Reading a Minibinder's Interface with a Phage Tail Protein

The target is a phage tail protein from Pseudomonas protegens: MADRYYLEVAEDSRVLFRFDNVVNRGSIPDSAKPVSPEVFAKTLERREGVPYLLEDGSIEFKLLSGMTPDERQARMERAWRDNELLRTGGLRDRHRDEAEIGIASTLSDDQYSELLGYIQALRAWPQSEYFPLIEHRPAPPFWLAEQTQ

The starting binder has 66 residues: SLKEEIEEILEQDFDDILDLKDALEEKGFEFVPVNQIGYDNVQHRVERDGKVFRINLADPYEIREA

The predicted pose of the binder on its target:
């Protein structure tokens, strides 16, 4: 039985790629190192630095050379925003495909309208005067937020 | 090379990932997002002409052919 979680690292041990053998089956490179679910989850935590996989199997977070904590925070918020855009963009594209071929929509018209409004707010998030403060993130529709958690 | 074409696209400024995805697709690449939740999870897969590339979009970005 193969391990479920893997990390691929740079020469300096910075975590570059994450693999879940259940999802990424057949695409895990030989250079990827198996890790515990706890270590894998650790690499996903919001920290001032980026994760490094140490020889003892633990994760250390370090800032990249020349990066300030403020720059790191802004990049993490752009990354969060982009991941939300990928998820919501997929739902938008699915709705458009369903409408184009004339099959029943997964989202109601009201849900789709709320989705588009959230997408637009996400795209504008970096221009907000409150960016990158997490407490001021665009709020997702409640039906989407319950699925995200 | 395909890797060099991806690098040229990544060197451009994009407002968000959907604009990057559109730019890659315009050049014939298939963009396959790896939807992992997390603040450092910027890993994606880009494919064209039977070749697969894994992209880490952190600065500095990393591209590896699968």
């Amino acid at each position: 039985m193969a391990d479920r979680y893997y990390l691929e690292v740079a020469e300096d041990s910075r975590v570059l790629f994450r693999f879940d053998n259940v999802v990424n089956r057949g695409s895990i490179p030989d250079s990827a190192k198996p890790v515990s679910p706890e270590v894998f989850a650790k690499t996903l935590e919001r920290r001032e630095g980026v994760p490094y996989l140490l020889e003892d199997g633990s994760i250390e977070f370090k800032l990249l050379s020349g990066m300030t904590p403020d720059e790191r925070q802004a990049r993490m918020e752009r990354a969060w925003r982009d991941n939300e855009l990928l998820r919501t963009g997929g739902l938008r594209d699915r709705h458009r495909d369903e409408a184009e071929i004339g099959i029943a929509s997964t989202l109601s018209d009201d849900q789709y309208s709320e989705l588009l409004g959230y997408i637009q707010a996400l795209r504008a998030w970096p221009q907000s005067e409150y960016f990158p403060l997490i407490e001021h993130r665009p709020a997702p529709p409640f039906w989407l937020a319950e699925q995200t958690q | 090379s395909l890797k060099e074409e991806i690098e040229e696209i990544l060197e451009q400024d994009f407002d968000d990932i959907l604009d990057l995805k559109d730019a890659l697709e315009e050049k014939g690449f298939e963009f396959v997002p790896v939807n992992q939740i997390g603040y450092d999870n910027v890993q994606h897969r880009v494919e064209r002409d039977g070749k697969v590339f894994r992209i880490n979009l952190a600065d500095p970005y990393e591209i590896r052919e699968a």

The site has two main parts. On the target's strands, Leu16, Phe17, Arg18 and Phe19 face the binder's own strands. On the target's helices, Arg72, Arg75, Asn83, Leu86, Arg123 and their neighbours meet the binder's loops and second helix.

Every structure and outcome here comes from computational prediction of the interface, and none is measured. Each candidate is made from, and compared with, the best binder so far, the incumbent.

Suppose we are deciding whether to order Arg54Lys. Does it bind better or worse than the starting design?

Prediction: Neither; it is about the same. Lysine keeps the strand's contact with target Phe17 and Phe19, but trades a salt bridge to target Glu8 for a hydrogen bond to target Asn24. The binder shifts, and new contacts with target Arg25 may offset the loss.

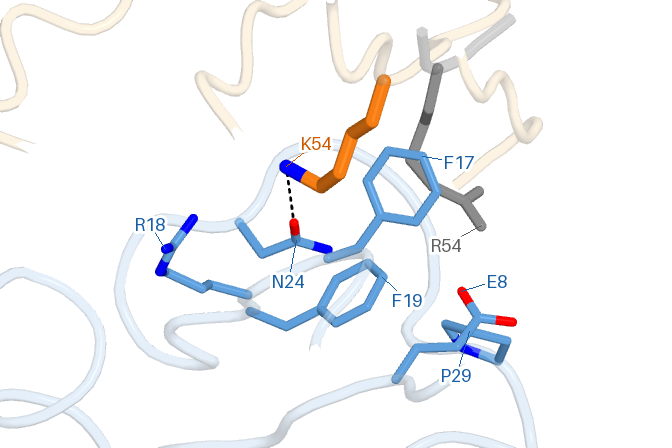
Arg54Lys near target Glu8, Phe17, Phe19 and Asn24, with the old side chain gray, the new one orange and target residues blue. Dashes in these pictures mark polar contacts in a single prediction; the discussion ignores those that don't recur across predictions.

If the incumbent acquires Asp59Phe, which way does binding move?

Prediction: Probably nowhere. This loop position gives up its salt bridge to target Arg75, while the ring rests against that arginine and target Met67. Nonpolar contact seems to make up for the charge pair.

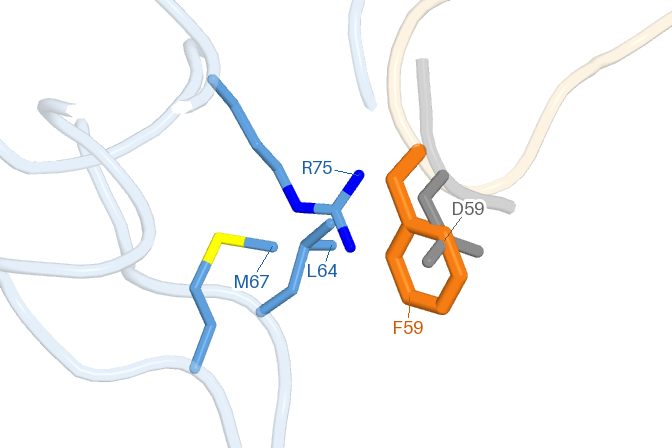
Asp59Phe with target Leu64, Met67 and Arg75.

How do Pro33Ser, Asn56Pro, Pro60Gly and Arg64Ile together change the interaction?

Prediction: They weaken it greatly. Ser33 leaves target Leu86, Pro56 loses the hydrogen bond to the target's Leu16 backbone, and Ile64 cannot pair with target Glu8. Gly60 gains a backbone bond to target Arg14, but the binder shifts and sheds other polar contacts. Proline, which disrupts strands, is one suspect among several.

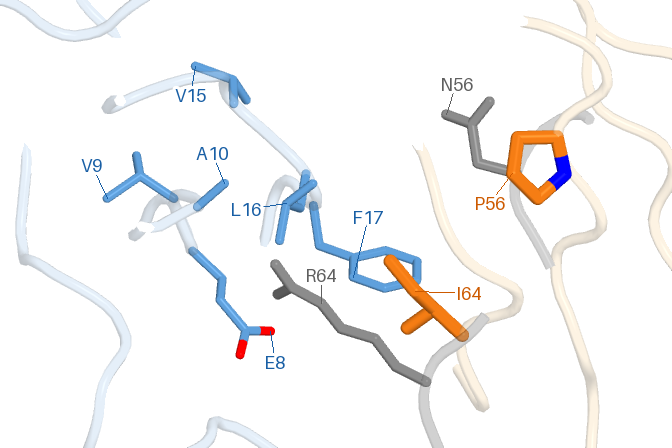
Arg64Ile and Asn56Pro with target Glu8, Leu16 and Phe17.

With Ile37Leu and Arg54Tyr, does the binder lose grip?

Prediction: No, its grip tightens. Tyr54 keeps arginine's contacts with target Phe17, Phe19 and Pro29, and replaces the salt bridge with hydrogen bonds to target Asn24 and the Ser27 backbone. Loop residue Leu37 only grazes the target. Neither edit can claim the gain alone, and both enter the incumbent.

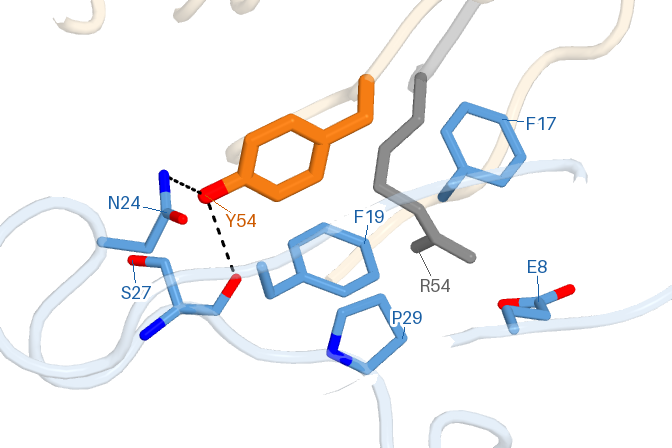
Arg54Tyr with target Phe17, Phe19, Asn24, Ser27 and Pro29.

Would an Ala66Leu variant bind better or worse?

Prediction: About the same. The binder's terminal residue moves from target Ser27 and Pro29 to Phe19, and Tyr54 loses its bond to target Ser27. The larger side chain appears simply to exchange contacts.

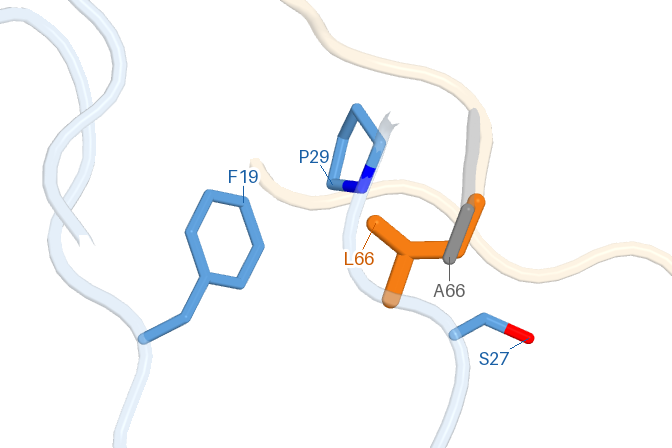
Ala66Leu with target Phe19, Ser27 and Pro29.

Imagine the incumbent gains Tyr39Asn. Where does binding go?

Prediction: It most likely stays flat. Tyrosine lies against target Glu45, Arg46 and Met76, whereas asparagine just brushes target Ala79, Trp80 and Asn83. The ring in this loop apparently contributes little.

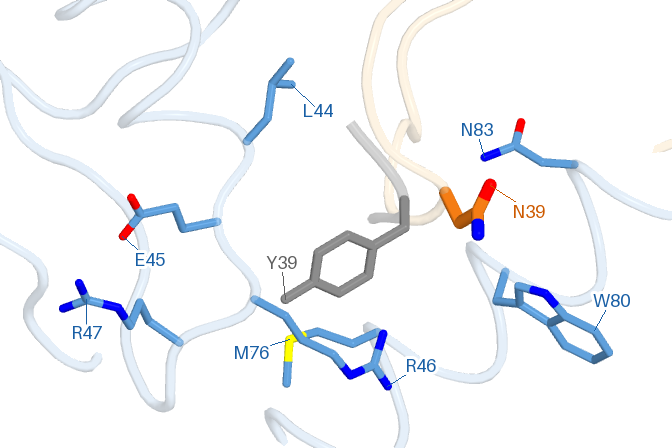
Tyr39Asn with target Glu45, Arg46, Met76, Trp80 and Asn83.

What does Asp59Arg do to the interaction?

Prediction: It weakens it. Old and new side chains alike make only marginal contact with target Arg75, so contacts do not explain the drop. Repulsion between positive charges is plausible, given that neutral phenylalanine was tolerated here.

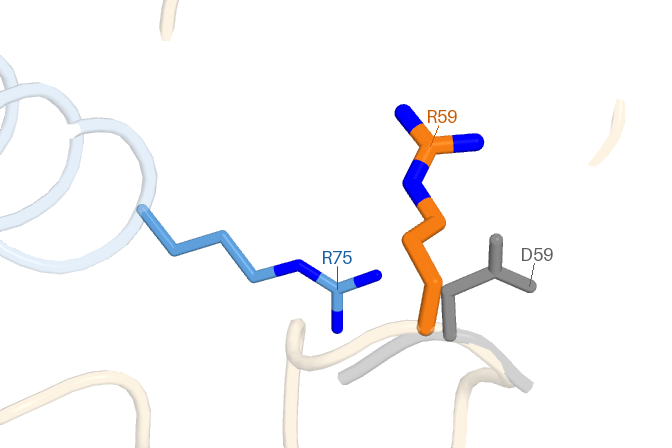
Asp59Arg beside target Arg75.

Would Asp40Glu, Val52Ile, Tyr54Leu and Glu62Asp loosen the binder's hold?

Prediction: No, the hold stays about the same. In a shifted pose, Glu40 pairs with target Arg46 in place of Arg72, and Asp62 gains a salt bridge to target Arg14. Ile52 leaves target Ser27, while Leu54 loses tyrosine's hydrogen bonds but still covers target Phe17 and Phe19. Gains and losses may cancel.

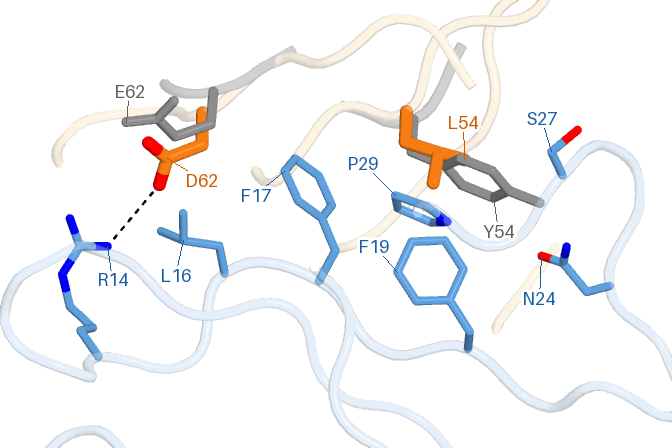
Tyr54Leu and Glu62Asp with target Arg14, Leu16, Phe17 and Phe19.

Before ordering Asn41Leu with Arg64Tyr, should we expect better or worse binding?

Prediction: Worse; binding drops. Loop position 41 loses its backbone hydrogen bond to target Asn83. Tyr64 stays against target Phe17 and Pro29 but forfeits the salt bridge to target Glu8. Either polar loss could be responsible.

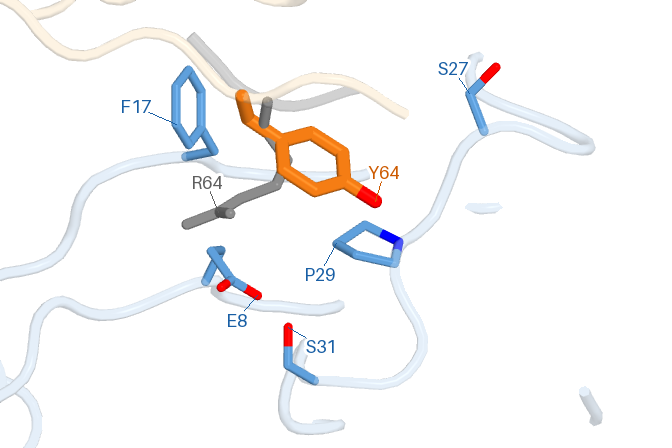
Arg64Tyr with target Glu8, Phe17 and Pro29.

If the incumbent takes on Tyr39Asp, which direction does binding move?

Prediction: Upward, most likely. Aspartate replaces the ring's contacts with a salt bridge to target Arg46, and its backbone hydrogen bonds to target Trp80 and Asn83. Similarly sized asparagine changed little, so the negative charge is probably what helps. Asp39 is carried forward.

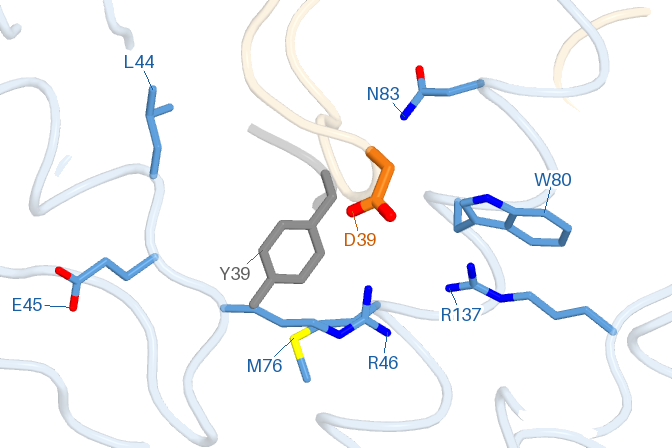
Tyr39Asp with target Arg46, Met76, Trp80 and Asn83.

How do Asp15Ser and Asn41Met affect the interaction?

Prediction: They weaken it. Both loop positions keep their backbone bonds, to target Arg81 and Asn83 respectively, and Met41 adds contact with target Arg18. However, binder Asp39 comes away from target Trp80. A disturbed loop or the removal of a negative charge might explain the decline.

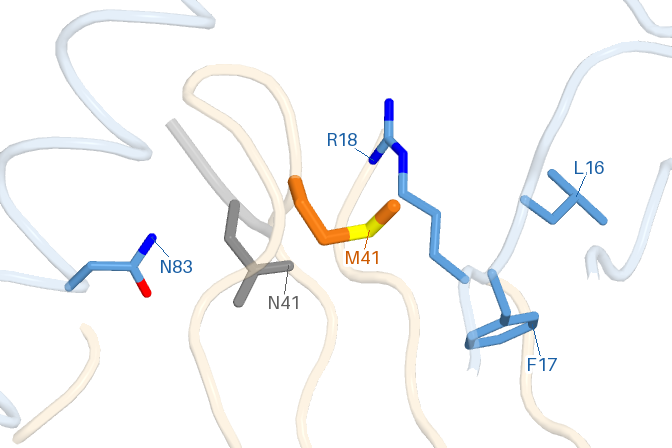
Asn41Met with target Phe17, Arg18 and Asn83.

Does a candidate carrying Gln43Met, Tyr54Glu, Ile55Arg and Ile63Gly lose grip?

Prediction: Yes, its grip loosens severely. The binder adopts a different pose. Met43 loses glutamine's bond to the target's Arg18 backbone, and Glu54 abandons target Phe17 and Phe19 for Arg18. Arg55 meets target Leu16 and Phe17, while Gly63 has no stable contact. Replacing two strand isoleucines may also unsettle the binder's sheet.

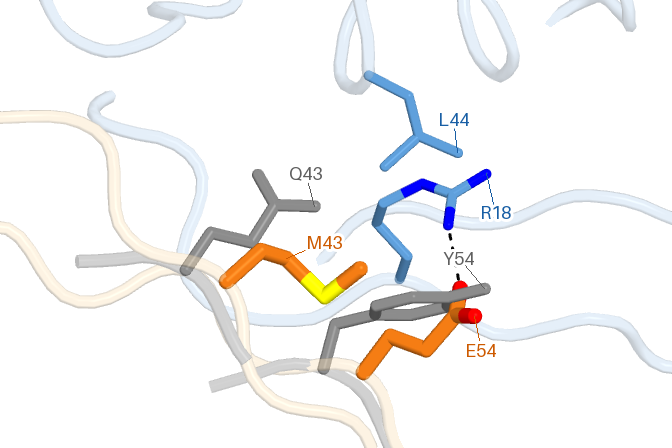
Tyr54Glu and Gln43Met with target Arg18 and Leu44, the old binder overlaid on the new pose.

Consider ordering Glu11Asp, Val42Met, Tyr54Arg and Ala58Glu together. Is binding better or worse?

Prediction: Better; binding improves. In the loops, Glu58 forms salt bridges with target Arg72 and Arg75 where alanine had no lasting contact, and Met42 settles against target Arg75 and Ala79. Arg54 loses tyrosine's hydrogen bonds but still covers target Phe17 and Phe19. Asp11 stays off the interface. The credit cannot be divided yet, and all four edits join the incumbent.

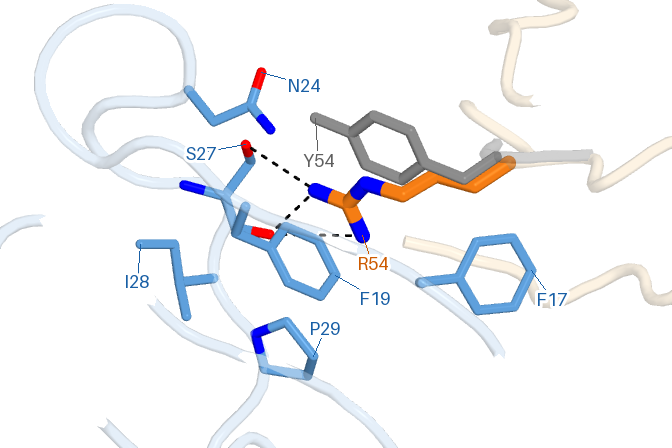
Tyr54Arg with target Phe17, Phe19, Asn24 and Ser27.

Say the incumbent acquires Asp40Phe and Gln43Ile. Which way does binding go?

Prediction: Downward, most likely. Phe40 touches target Arg46 but cannot form aspartate's salt bridge with it. Ile43 stays beside target Phe17 without glutamine's bond to the target's Arg18 backbone. Nonpolar contact seems a poor substitute at one or both positions.

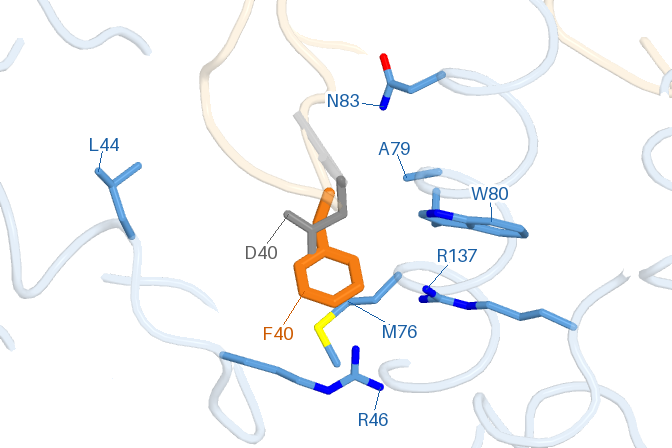
Asp40Phe with target Arg46, Met76, Ala79 and Trp80.

How does Glu58Tyr change the interaction?

Prediction: It weakens it. Tyrosine reaches target Val50 and hydrogen bonds to target Arg72, but the salt bridges to target Arg72 and Arg75 disappear. This single edit suggests that the carboxylate matters, and that Glu58 contributed to the earlier gain.

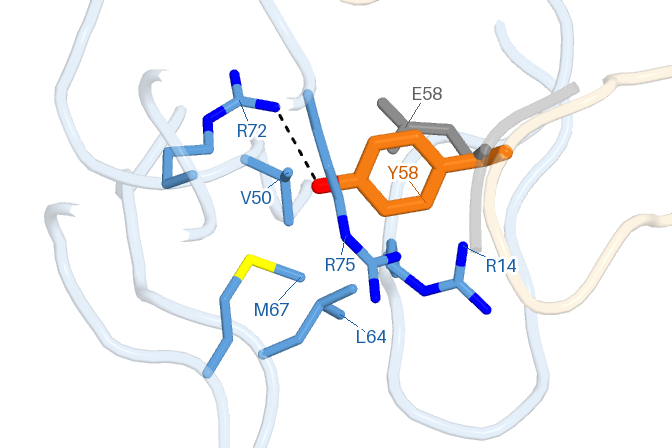
Glu58Tyr with target Val50, Arg72 and Arg75.

If Leu37Ile and Asn41Arg are made, does the hold slacken?

Prediction: Yes, and by a lot. Ile37 loses contact with target Phe40. Arg41 still touches target Asn83, but the backbone bonds to it from binder positions 39 and 41 vanish, as does the salt bridge from binder Asp40 to target Arg46. The whole loop appears disturbed, perhaps by a positive charge among the target's arginines.

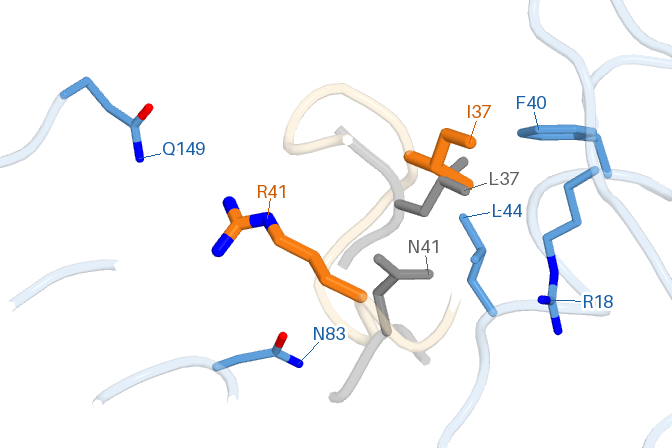
Leu37Ile and Asn41Arg with target Arg18, Phe40, Leu44 and Asn83.

Would we be ordering a better or worse binder with Leu18Glu?

Prediction: Neither. This helix position exchanges contact with target Leu85 and Leu86 for salt bridges to target Arg92 and Arg123. Binder Asp19 loses its own bridge to target Arg123, so the new acid seems partly to displace an existing one.

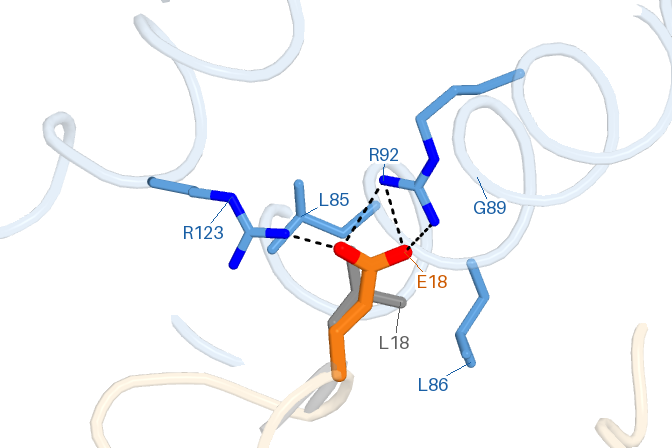
Leu18Glu with target Leu85, Leu86, Arg92 and Arg123.

Should the incumbent acquire Pro33Arg, where does binding move?

Prediction: Probably nowhere. Arginine preserves this loop's contact with target Leu86 and adds one with target Arg87. The closeness of like charges may cancel any benefit.

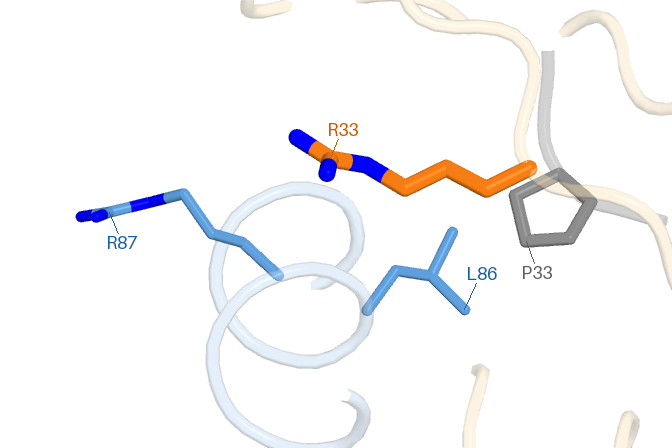
Pro33Arg with target Leu86 and Arg87.

What do Gln43Lys and Glu58Tyr together do to the interaction?

Prediction: They weaken it sharply. Lys43 loses the bond to the target's Arg18 backbone, the pose shifts, and Tyr58 meets target Ala79 and Asp82 instead of the arginines. Glu58Tyr alone was less damaging, which points to a further cost from replacing glutamine with lysine.

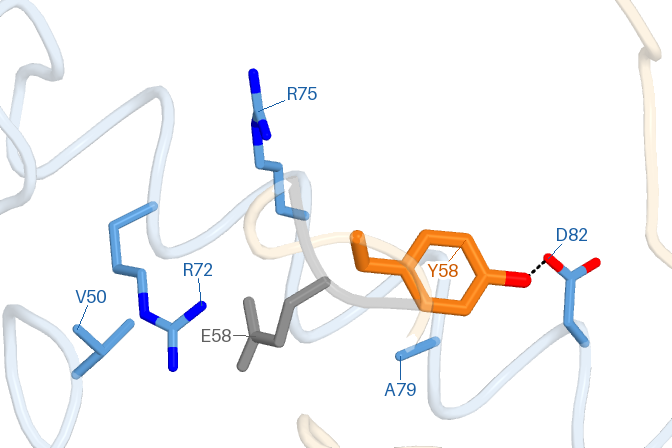
Glu58Tyr with target Arg72, Arg75, Ala79 and Asp82.

The best design overall is the incumbent carrying Glu11Asp, Ile37Leu, Tyr39Asp, Val42Met and Ala58Glu, with position 54 back at its original arginine. It is predicted to bind far better than the start, with a confidently modelled interface: SLKEEIEEILDQDFDDILDLKDALEEKGFEFVPVNQLGDDNMQHRVERDGKVFRINLEDPYEIREA

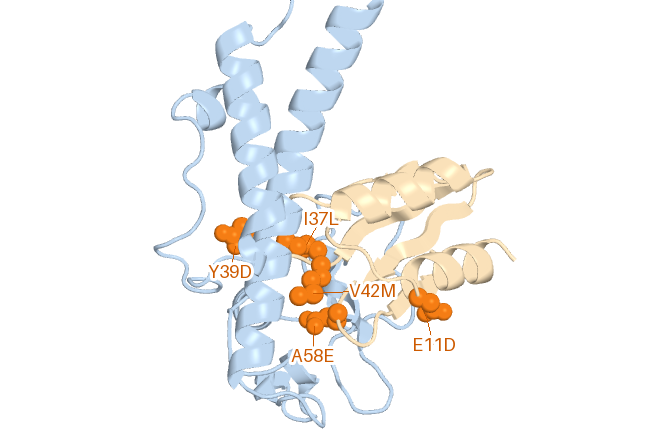
The final complex, with the target pale blue, the binder pale orange and side chains that differ from the start as orange spheres.

So what does this target want? The predictions favor acidic loops facing its arginines. Single edits support glutamate at binder position 58, paired with target Arg72 and Arg75, and aspartate at 39. In the final model, Asp39 holds target Asn83 through its backbone while binder Asp40 pairs with target Arg46.

Along the binder's strands, the predictions favor Gln43 and Asn56 bonding to the target's backbone, Arg64 pairing with target Glu8, and a side chain at 54 with enough nonpolar surface to cover target Phe17 and Phe19. Asn41 also looks worth keeping, since every candidate replacing it fared worse. These preferences rest mostly on combined edits and are less certain. The binder's contacts from Asp16 and Ile17 to target Arg123 and Leu86 persist, though neither position was edited.

The predictions disfavor arginine at 59, lysine at 43 and tyrosine at 58, and more tentatively arginine at 41 and proline or glycine in the strands. Positions 18, 33 and 66 tolerate the single edits tried, a reminder that a new contact may add nothing when it displaces another or brings like charges together.